# A nanobody against a putative pre-16S rRNA nuclease

The target is the putative pre-16S rRNA nuclease of *Bacteroides thetaiotaomicron*.

Target sequence: MSRIVAIDYGRKRTGIAVSDTLQLIANGLTTVPTHELLNFIGGYVAKEPVERIIIGLPKQMNNEASENMKNIEPFVRSLKKRFPELPVEYVDERFTSVLAHRTMLEAGLKKKDRQNKALVDEISATIILQTYLESKRF

Starting nanobody, numbered sequentially along the chain: QVQLQESGGGLVQAGGSLRLSCTTSGFTFRPYYYSWFRQAPGEEREFVGRINIIFNKTRYADSVKGRFTISRDNAKNTFYLQMNSLKTEDTAVYYCAAATIFDPPYYWGQGTQVTVSS

Folding the sequences together gives this model.
């Protein structure tokens, strides 16, 4: 059992969260410009024990969702070429925004912090990962 | 400065109960995971249980399921480990650990000794 990495893929910015090696907790790792995403993930996976990457699917199945998959697919293809034994799984993120808002309030973030787009993206990735970890039987 | 402080440890007879507390302070952002670990002499630190306060869900090691319960007091920044039906094998130093959304996996307390006599 090793780390799970969660990605909240965005057109411009991508939020990233990771679990501990026992998969007990999720923490925000960082937000990166999406064009740097492959290099960042490749570096992380080379240095840390990662057993799985999960990627949130868009909340709506519309043209925007189709466009996001169009951008995600090349990334996943490149990642699998570089790390062929690393599973990539897509997960439902329909409740992520509600949970992200609740998480920000419970964590004590102020209005200024909630307007920080990079911070919000990181929190969204964390919520995706927490939801995944809580759905697993341990 | 971030601080976690365990309390409530002590000596108890087998079959007895004890409640540990973990009080937190100094966090810029409130923890949303609390975990309990324990370490017996000569052994590695082992997971006991955790609570995720956003989802209000707990998880326990198999060795303590049904005997130990994690809870929280919303008013006091305090989380508890209720330990029932204690066994001599539960003798260890118990550590509280907390995680926020941004920090390394855990901040750790200093530990509290629990000794279960037969």
């Amino acid at each position: 059992m090793s780390r799970i990495v969660a990605i909240d893929y965005g057109r411009k910015r991508t939020g990233i969260a990771v679990s501990d090696t026992l998969q007990l907790i999720a923490n925000g790792l960082t937000t990166v410009p999406t064009h740097e995403l492959l290099n960042f993930i490749g570096g992380y996976v080379a240095k840390e024990p990662v057993e799985r990457i999960i990627i949130g699917l868009p909340k709506q199945m519309n043209n925007e969702a189709s466009e996001n998959m169009k951008n995600i697919e090349p990334f996943v293809r490149s990642l699998k070429k570089r790390f062929p034994e690393l599973p990539v799984e897509y997960v439902d993120e329909r409740f992520t925004s509600v949970l992200a808002h609740r998480t920000m309030l419970e964590a004590g973030l102020k209005k200024k912090d909630r307007q920080n787009k990079a911070l919000v993206d990181e929190i969204s990735a964390t919520i995706i990962l927490q939801t995944y970890l809580e759905s697993k039987r341990f | 400065q971030v601080q976690l402080q365990e309390s409530g440890g002590g000596l108890v007879q087998a079959g007895g109960s004890l409640r540990l507390s973990c009080t937190t302070s100094g966090f810029t952002f409130r923890p949303y995971y609390y975990s309990w670990f324990r370490q017996a002499p000569g052994e590695e630190r082992e997971f006991v249980g955790r609570i995720n306060i956003i989802f209000n869900k707990t998880r326990y090691a198999d060795s303590v399921k049904g005997r130990f319960t994690i809870s929280r007091d919303n008013a006091k920044n305090t989380f508890y480990l209720q330990m029932n039906s204690l066994k001599t094998e539960d003798t260890a130093v118990y550590y509280c650990a907390a995680a926020t959304i941004f920090d390394p996996p855990y901040y750790w307390g200093q530990g509290t000794q629990v000794t279960v006599s037969s």

All structures and changes in binding described here are computed predictions, with no measurement to confirm them.

## CDR1 and the edges of the interface

In round 1, F29Y/Y32N is strongly favored by the calculation and becomes the current lead. Binder F29 lay against target A107 and L109; tyrosine keeps the L109 contact and adds a hydrogen bond to target D113. Binder Y32 bonded to the backbone of target A26 and leaned on Q130, whereas the smaller asparagine hydrogen-bonds to Q130. Either new polar pairing could help, but the two CDR1 edits cannot be separated here.

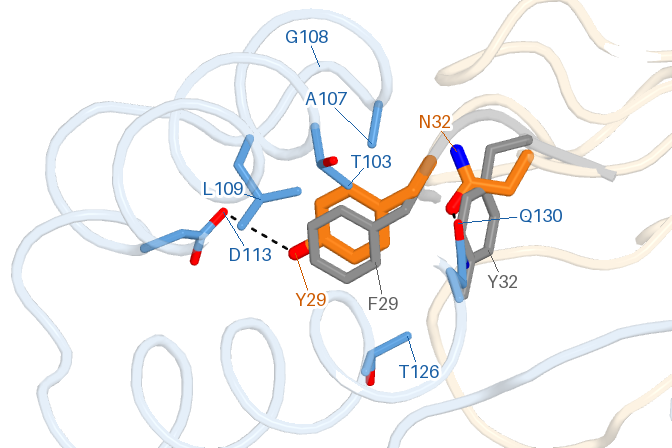
F29Y/Y32N near target A107, L109, D113 and Q130, with old side chains gray, new ones orange and target residues blue. Here and below, any dashes link polar atoms that lie close in one sampled model; a bond that most other predictions lack is treated as absent in the text.

Round 2 tries I53S in CDR2, and the calculation disfavors it. The isoleucine had no lasting target contact, and serine only grazes target E106. Binder I54 and I101 both lose touch with target T103, so the isoleucine may help position the surrounding loops.

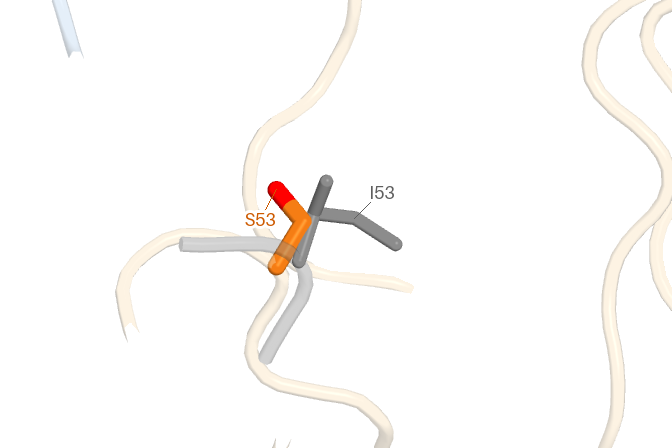
I53S, with no target residue near enough to draw.

A99S, at the base of CDR3, is favored in round 3 and joins the current lead. Alanine brushed target I25 and N27, and serine brushes only I25. Elsewhere, binder Y29 gains target G108 while binder I101 loses target T103. These small shifts do not explain the improvement.

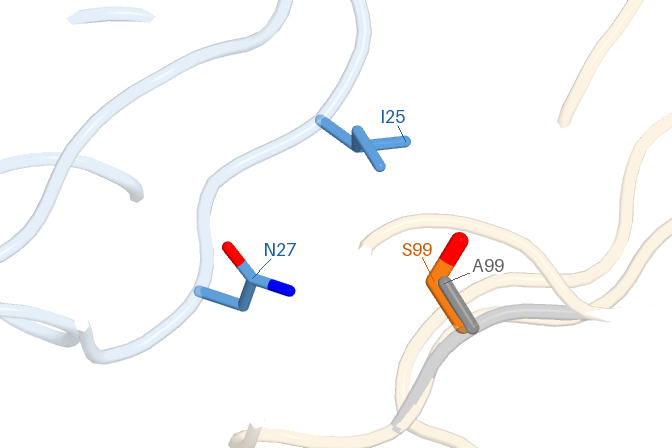
A99S beside target I25 and N27.

## CDR2 and target E134

Round 4 makes N52D, which the calculation strongly disfavors. Binder N52 hydrogen-bonded to both target Q130 and E134. Aspartate keeps the Q130 bond but has no amide hydrogen to donate to E134. Replacing that bond with two adjacent negative charges probably accounts for the penalty.

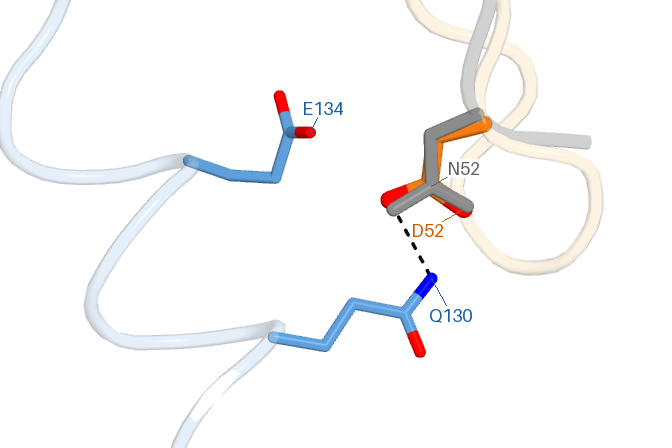
N52D with target Q130 and E134.

R50G, in round 5, is also heavily disfavored. The binder's arginine linked two parts of the target, with a hydrogen bond to the L24 backbone and a salt bridge to E134. Glycine reaches neither, and new packing of binder Y33 and F37 against target L24 and L22, respectively, apparently cannot compensate.

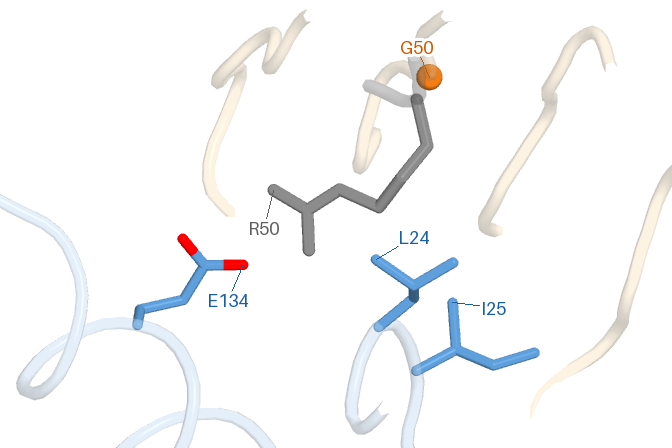
R50G with target L24, I25 and E134.

## CDR3 along the target strand

Round 6 pairs two edits, D103E/P104V, and the result is strongly disfavored. Binder D103 skimmed target N27, G28 and L29, and binder P104 skimmed N27; neither replacement holds a contact. Such light touches seem too little to explain the drop, so a change in loop shape is a possibility.

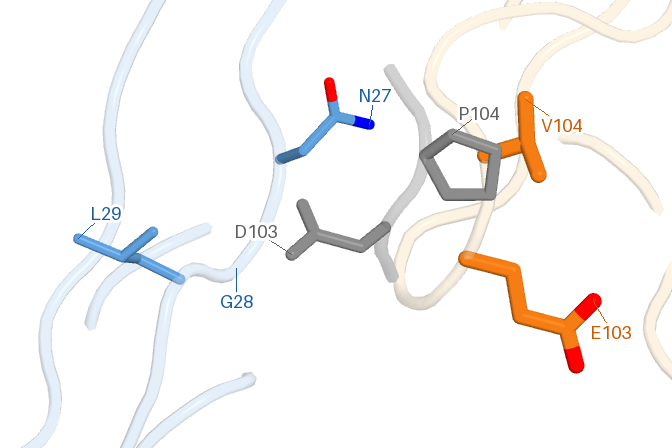
D103E/P104V beside target N27, G28 and L29.

In round 7, D103E alone makes essentially no difference to the calculation and is not kept. The longer acid rests against target L29, while binder Y29 loses its bond to target D113. The previous penalty therefore points to P104V, alone or in combination, perhaps because proline restrains the CDR3 backbone.

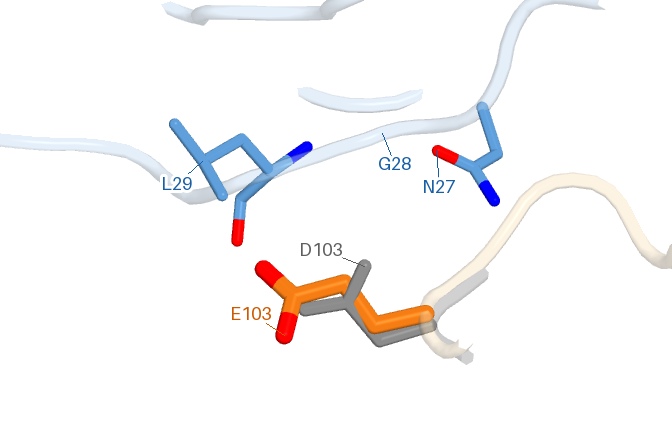
D103E beside target N27, G28 and L29.

## Polar contacts across the three loops

Round 8 restores phenylalanine with Y29F, an edit the calculation disfavors. The ring still lies against target A107 and L109 but gives up the G108 contact and the hydrogen bond to D113. In this background, the hydroxyl seems useful.

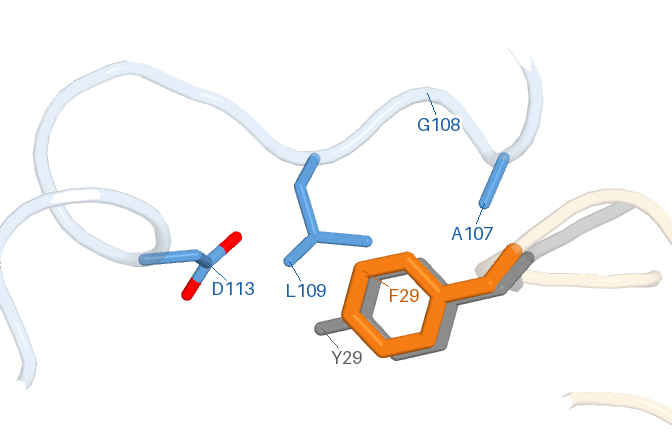
Y29F with target A107, G108, L109 and D113.

R50Y is disfavored in round 9. Tyrosine preserves the bond to the target L24 backbone, sits against L24 and I25, and replaces the E134 salt bridge with a neutral hydrogen bond. The penalty is smaller than with glycine, suggesting that reach recovers part of arginine's contribution and that charge matters too.

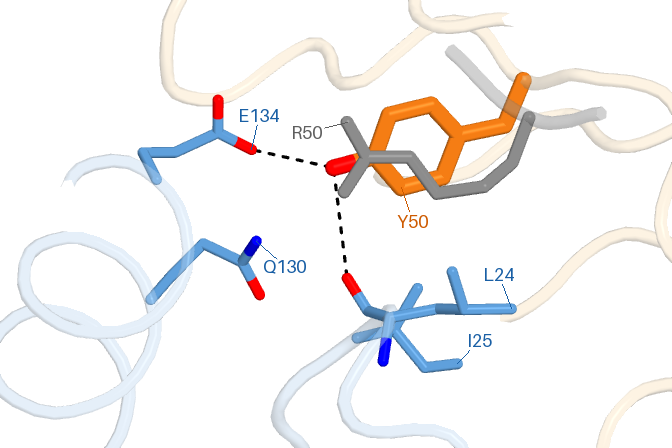
R50Y among target L24, I25, Q130 and E134.

Round 10 brings D103T, and the calculation disfavors it. Where aspartate made only glancing contacts, threonine hydrogen-bonds to target E122 and the G28 backbone. Binder I101, however, loses its packing against target I123. That loss is no sure explanation, but extra hydrogen bonds clearly do not guarantee a better prediction.

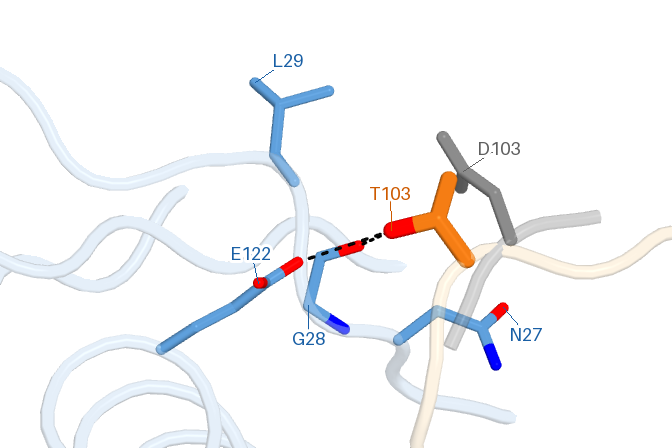
D103T with target N27, G28, L29 and E122.

## The CDR1 and CDR2 surfaces

In round 11, Y33V/I54Q is strongly disfavored. Binder Y33 lay against target I25 and Q130 and bonded to the A26 backbone, while binder I54 touched target T103 and made a backbone hydrogen bond to R102. The variant cannot be placed reliably on the target, so its contacts are unknown. Losing the aromatic ring, making position 54 polar, or both could be responsible.

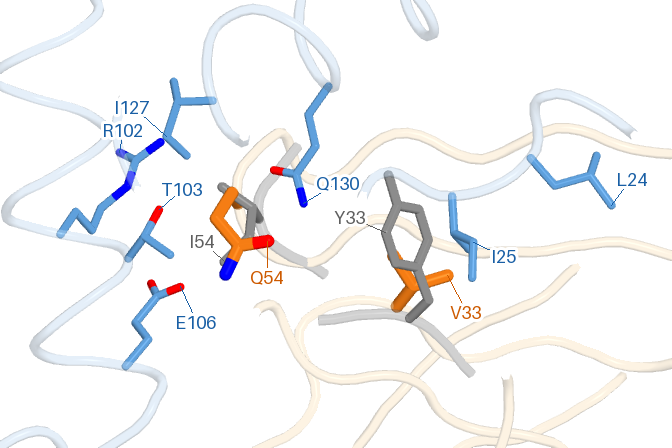
Y33V/I54Q near target I25, R102, T103 and Q130.

The round 12 edit, T28Y, is disfavored by the calculation. Threonine just reached target A107, and tyrosine only brushes K110 and D113. Next door, binder Y29 loses target A107, G108 and its D113 bond, as though the added ring displaces its neighbor.

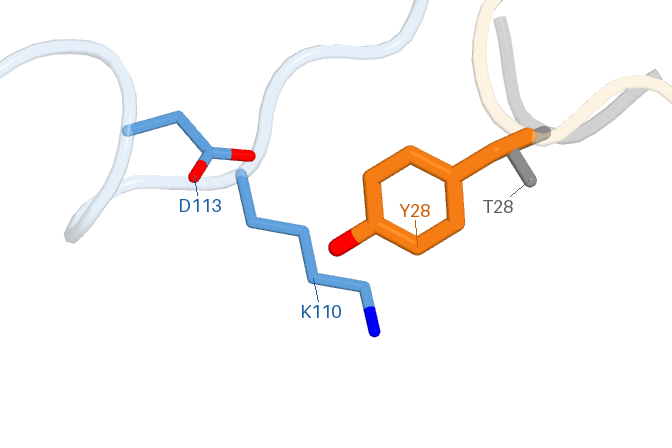
T28Y near target K110 and D113.

## The CDR3 prolines

Round 13 tests P104H, which is disfavored. Both side chains make only faint contact with target N27, but binder Y29 loses its packing against target A107 and G108. As with the valine-containing pair, I suspect an indirect effect of removing proline's backbone restraint.

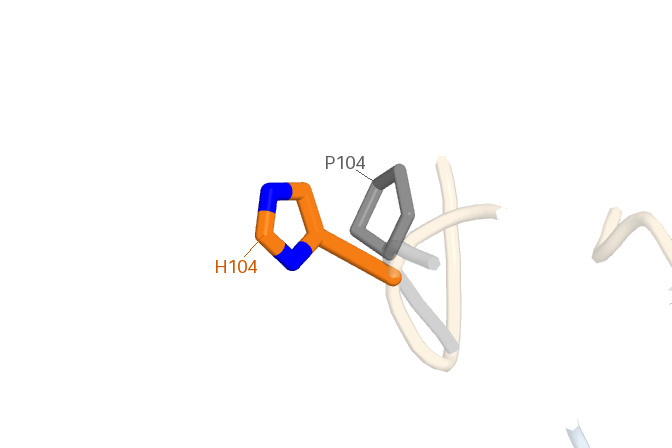
P104H, with no target residue close enough to show.

P105R, in round 14, is slightly favored by the calculation and is carried into the current lead. Proline grazed target I25 and N27, and arginine has no persistent partner. Binder N32 gains a bond to target N27, binder F102 gains target E122, and binder I101 trades target I123 for T103. The small benefit may come from the loops resettling.

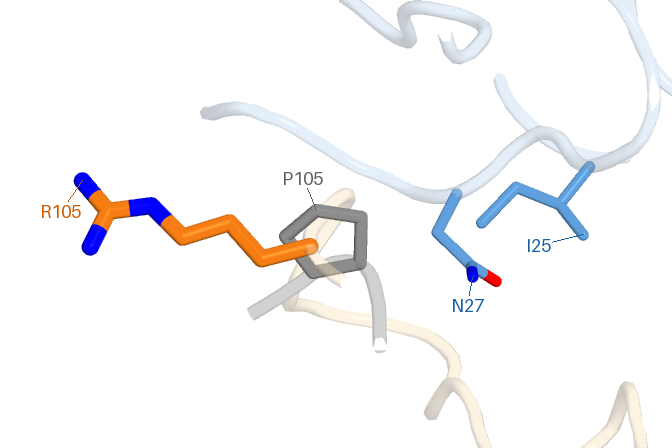
P105R near target I25 and N27.

## Around target N27 and the CDR1 patch

Round 15 lengthens an amide with N32Q, and the calculation disfavors it. Asparagine was bonded to target N27; glutamine bonds to target Q130 instead, and binder Y29 loses target A107 and its D113 bond. Asparagine itself bonded to Q130 in round 1, so the extra length seems a likelier problem than the partner.

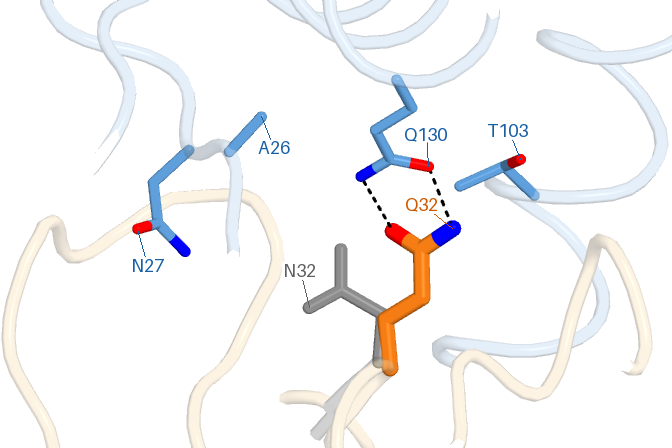
N32Q with target A26, N27, T103 and Q130.

I101H/Y106N, both in CDR3, comes out disfavored in round 16. Histidine keeps the main-chain bond to target G28 and the T103 contact but loses T126. Binder Y106 bonded to target D20 and lay against D20 and I25, whereas asparagine scarcely reaches I25. Both edits give up packing, and either could carry the cost.

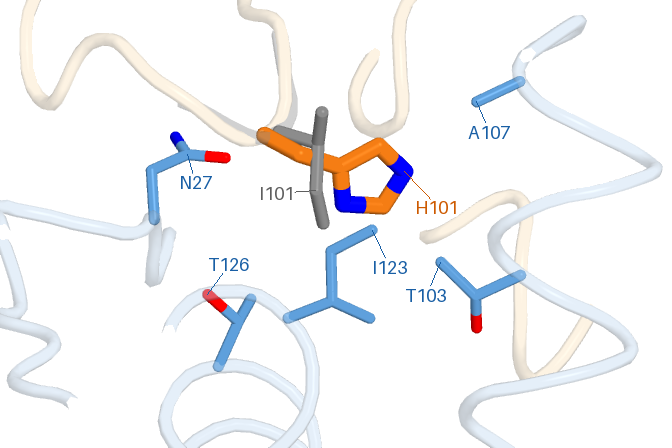
I101H among target N27, T103, I123 and T126.

Round 17 repeats Y29F, now with binder R105 present; the calculation is indifferent, and tyrosine stays. Phenylalanine retains target A107 and L109 and rests against D113 without a hydrogen bond. Set beside round 8, this suggests that the hydroxyl's value depends on the surrounding loops.

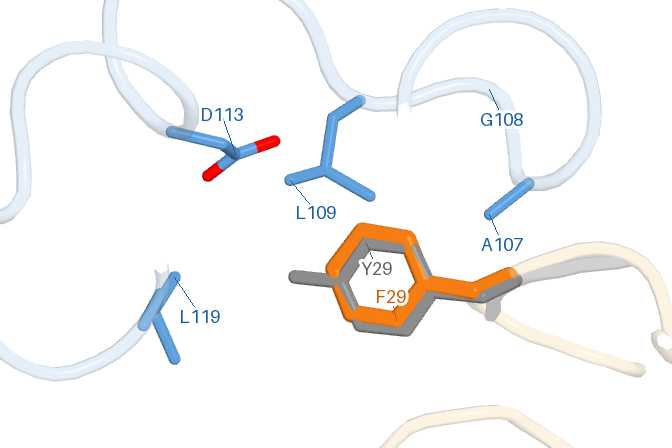
Y29F with target A107, G108, L109, D113 and L119.

## The target's C-terminal helix and tail

In round 18, N52S is strongly disfavored. Serine makes neither of asparagine's bonds to target Q130 and E134 and only just reaches E134. Since serine is uncharged, avoiding aspartate's repulsion is apparently not enough: the site seems to need the amide's length and its ability to bond to both partners.

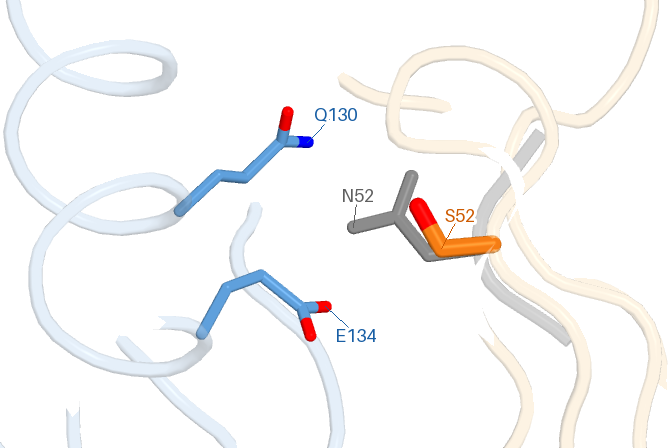
N52S with target Q130 and E134.

Round 19 combines R59Q/F102R, which the calculation disfavors by a wide margin. Binder R59 in CDR2 bonded to the backbones of target L133 and K136 and lay against F138. Binder F102 in CDR3 nestled among target L109, L119, E122 and I123. No trustworthy placement emerges for the variant. A charge in that largely nonpolar patch and a shorter side chain at 59 are both plausible causes.

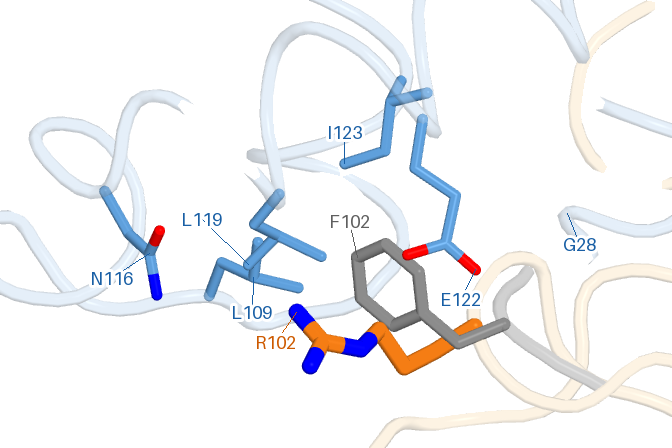
F102R among target L109, L119, E122 and I123.

## What this target wants from a binder

The best design carries F29Y/Y32N/A99S/P105R. The calculation strongly favors it over the start, and its interface is predicted with confidence.

Final sequence: QVQLQESGGGLVQAGGSLRLSCTTSGFTYRPNYYSWFRQAPGEEREFVGRINIIFNKTRYADSVKGRFTISRDNAKNTFYLQMNSLKTEDTAVYYCAASTIFDPRYYWGQGTQVTVSS

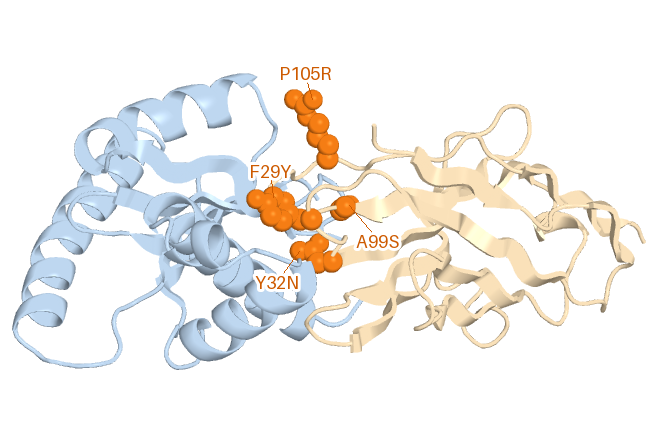
The whole final complex, target pale blue and binder pale orange, with side chains that differ from the start as orange spheres.

The predictions most clearly favor two binder residues facing target E134: a long, positive R50 that also reaches the target L24 backbone, and a neutral amide, N52, that also bonds to target Q130. In CDR1 they favor an aromatic ring at 29, with tyrosine matching or beating phenylalanine, and asparagine over glutamine at 32. In CDR3, S99 and, slightly, R105 are favored despite having little direct contact.

Much of the modelled packing comes from the binder's aromatic and aliphatic side chains: Y33 and Y106 on target I25, I54 and I101 on target T103, and F102 among target L109, L119 and I123. Binder R59 holds the target's tail. These were edited only in pairs, so their individual importance is uncertain. Binder F47 and F55 add packing, and R30 and T100 add backbone bonds, but none of these four was varied.

The predictions argue against an acid or a shorter side chain at binder position 52, removing the arginine at 50, a bulky ring at 28 and threonine at 103. They also favor keeping binder I53 and P104, which make little contact themselves but may hold the loops in place.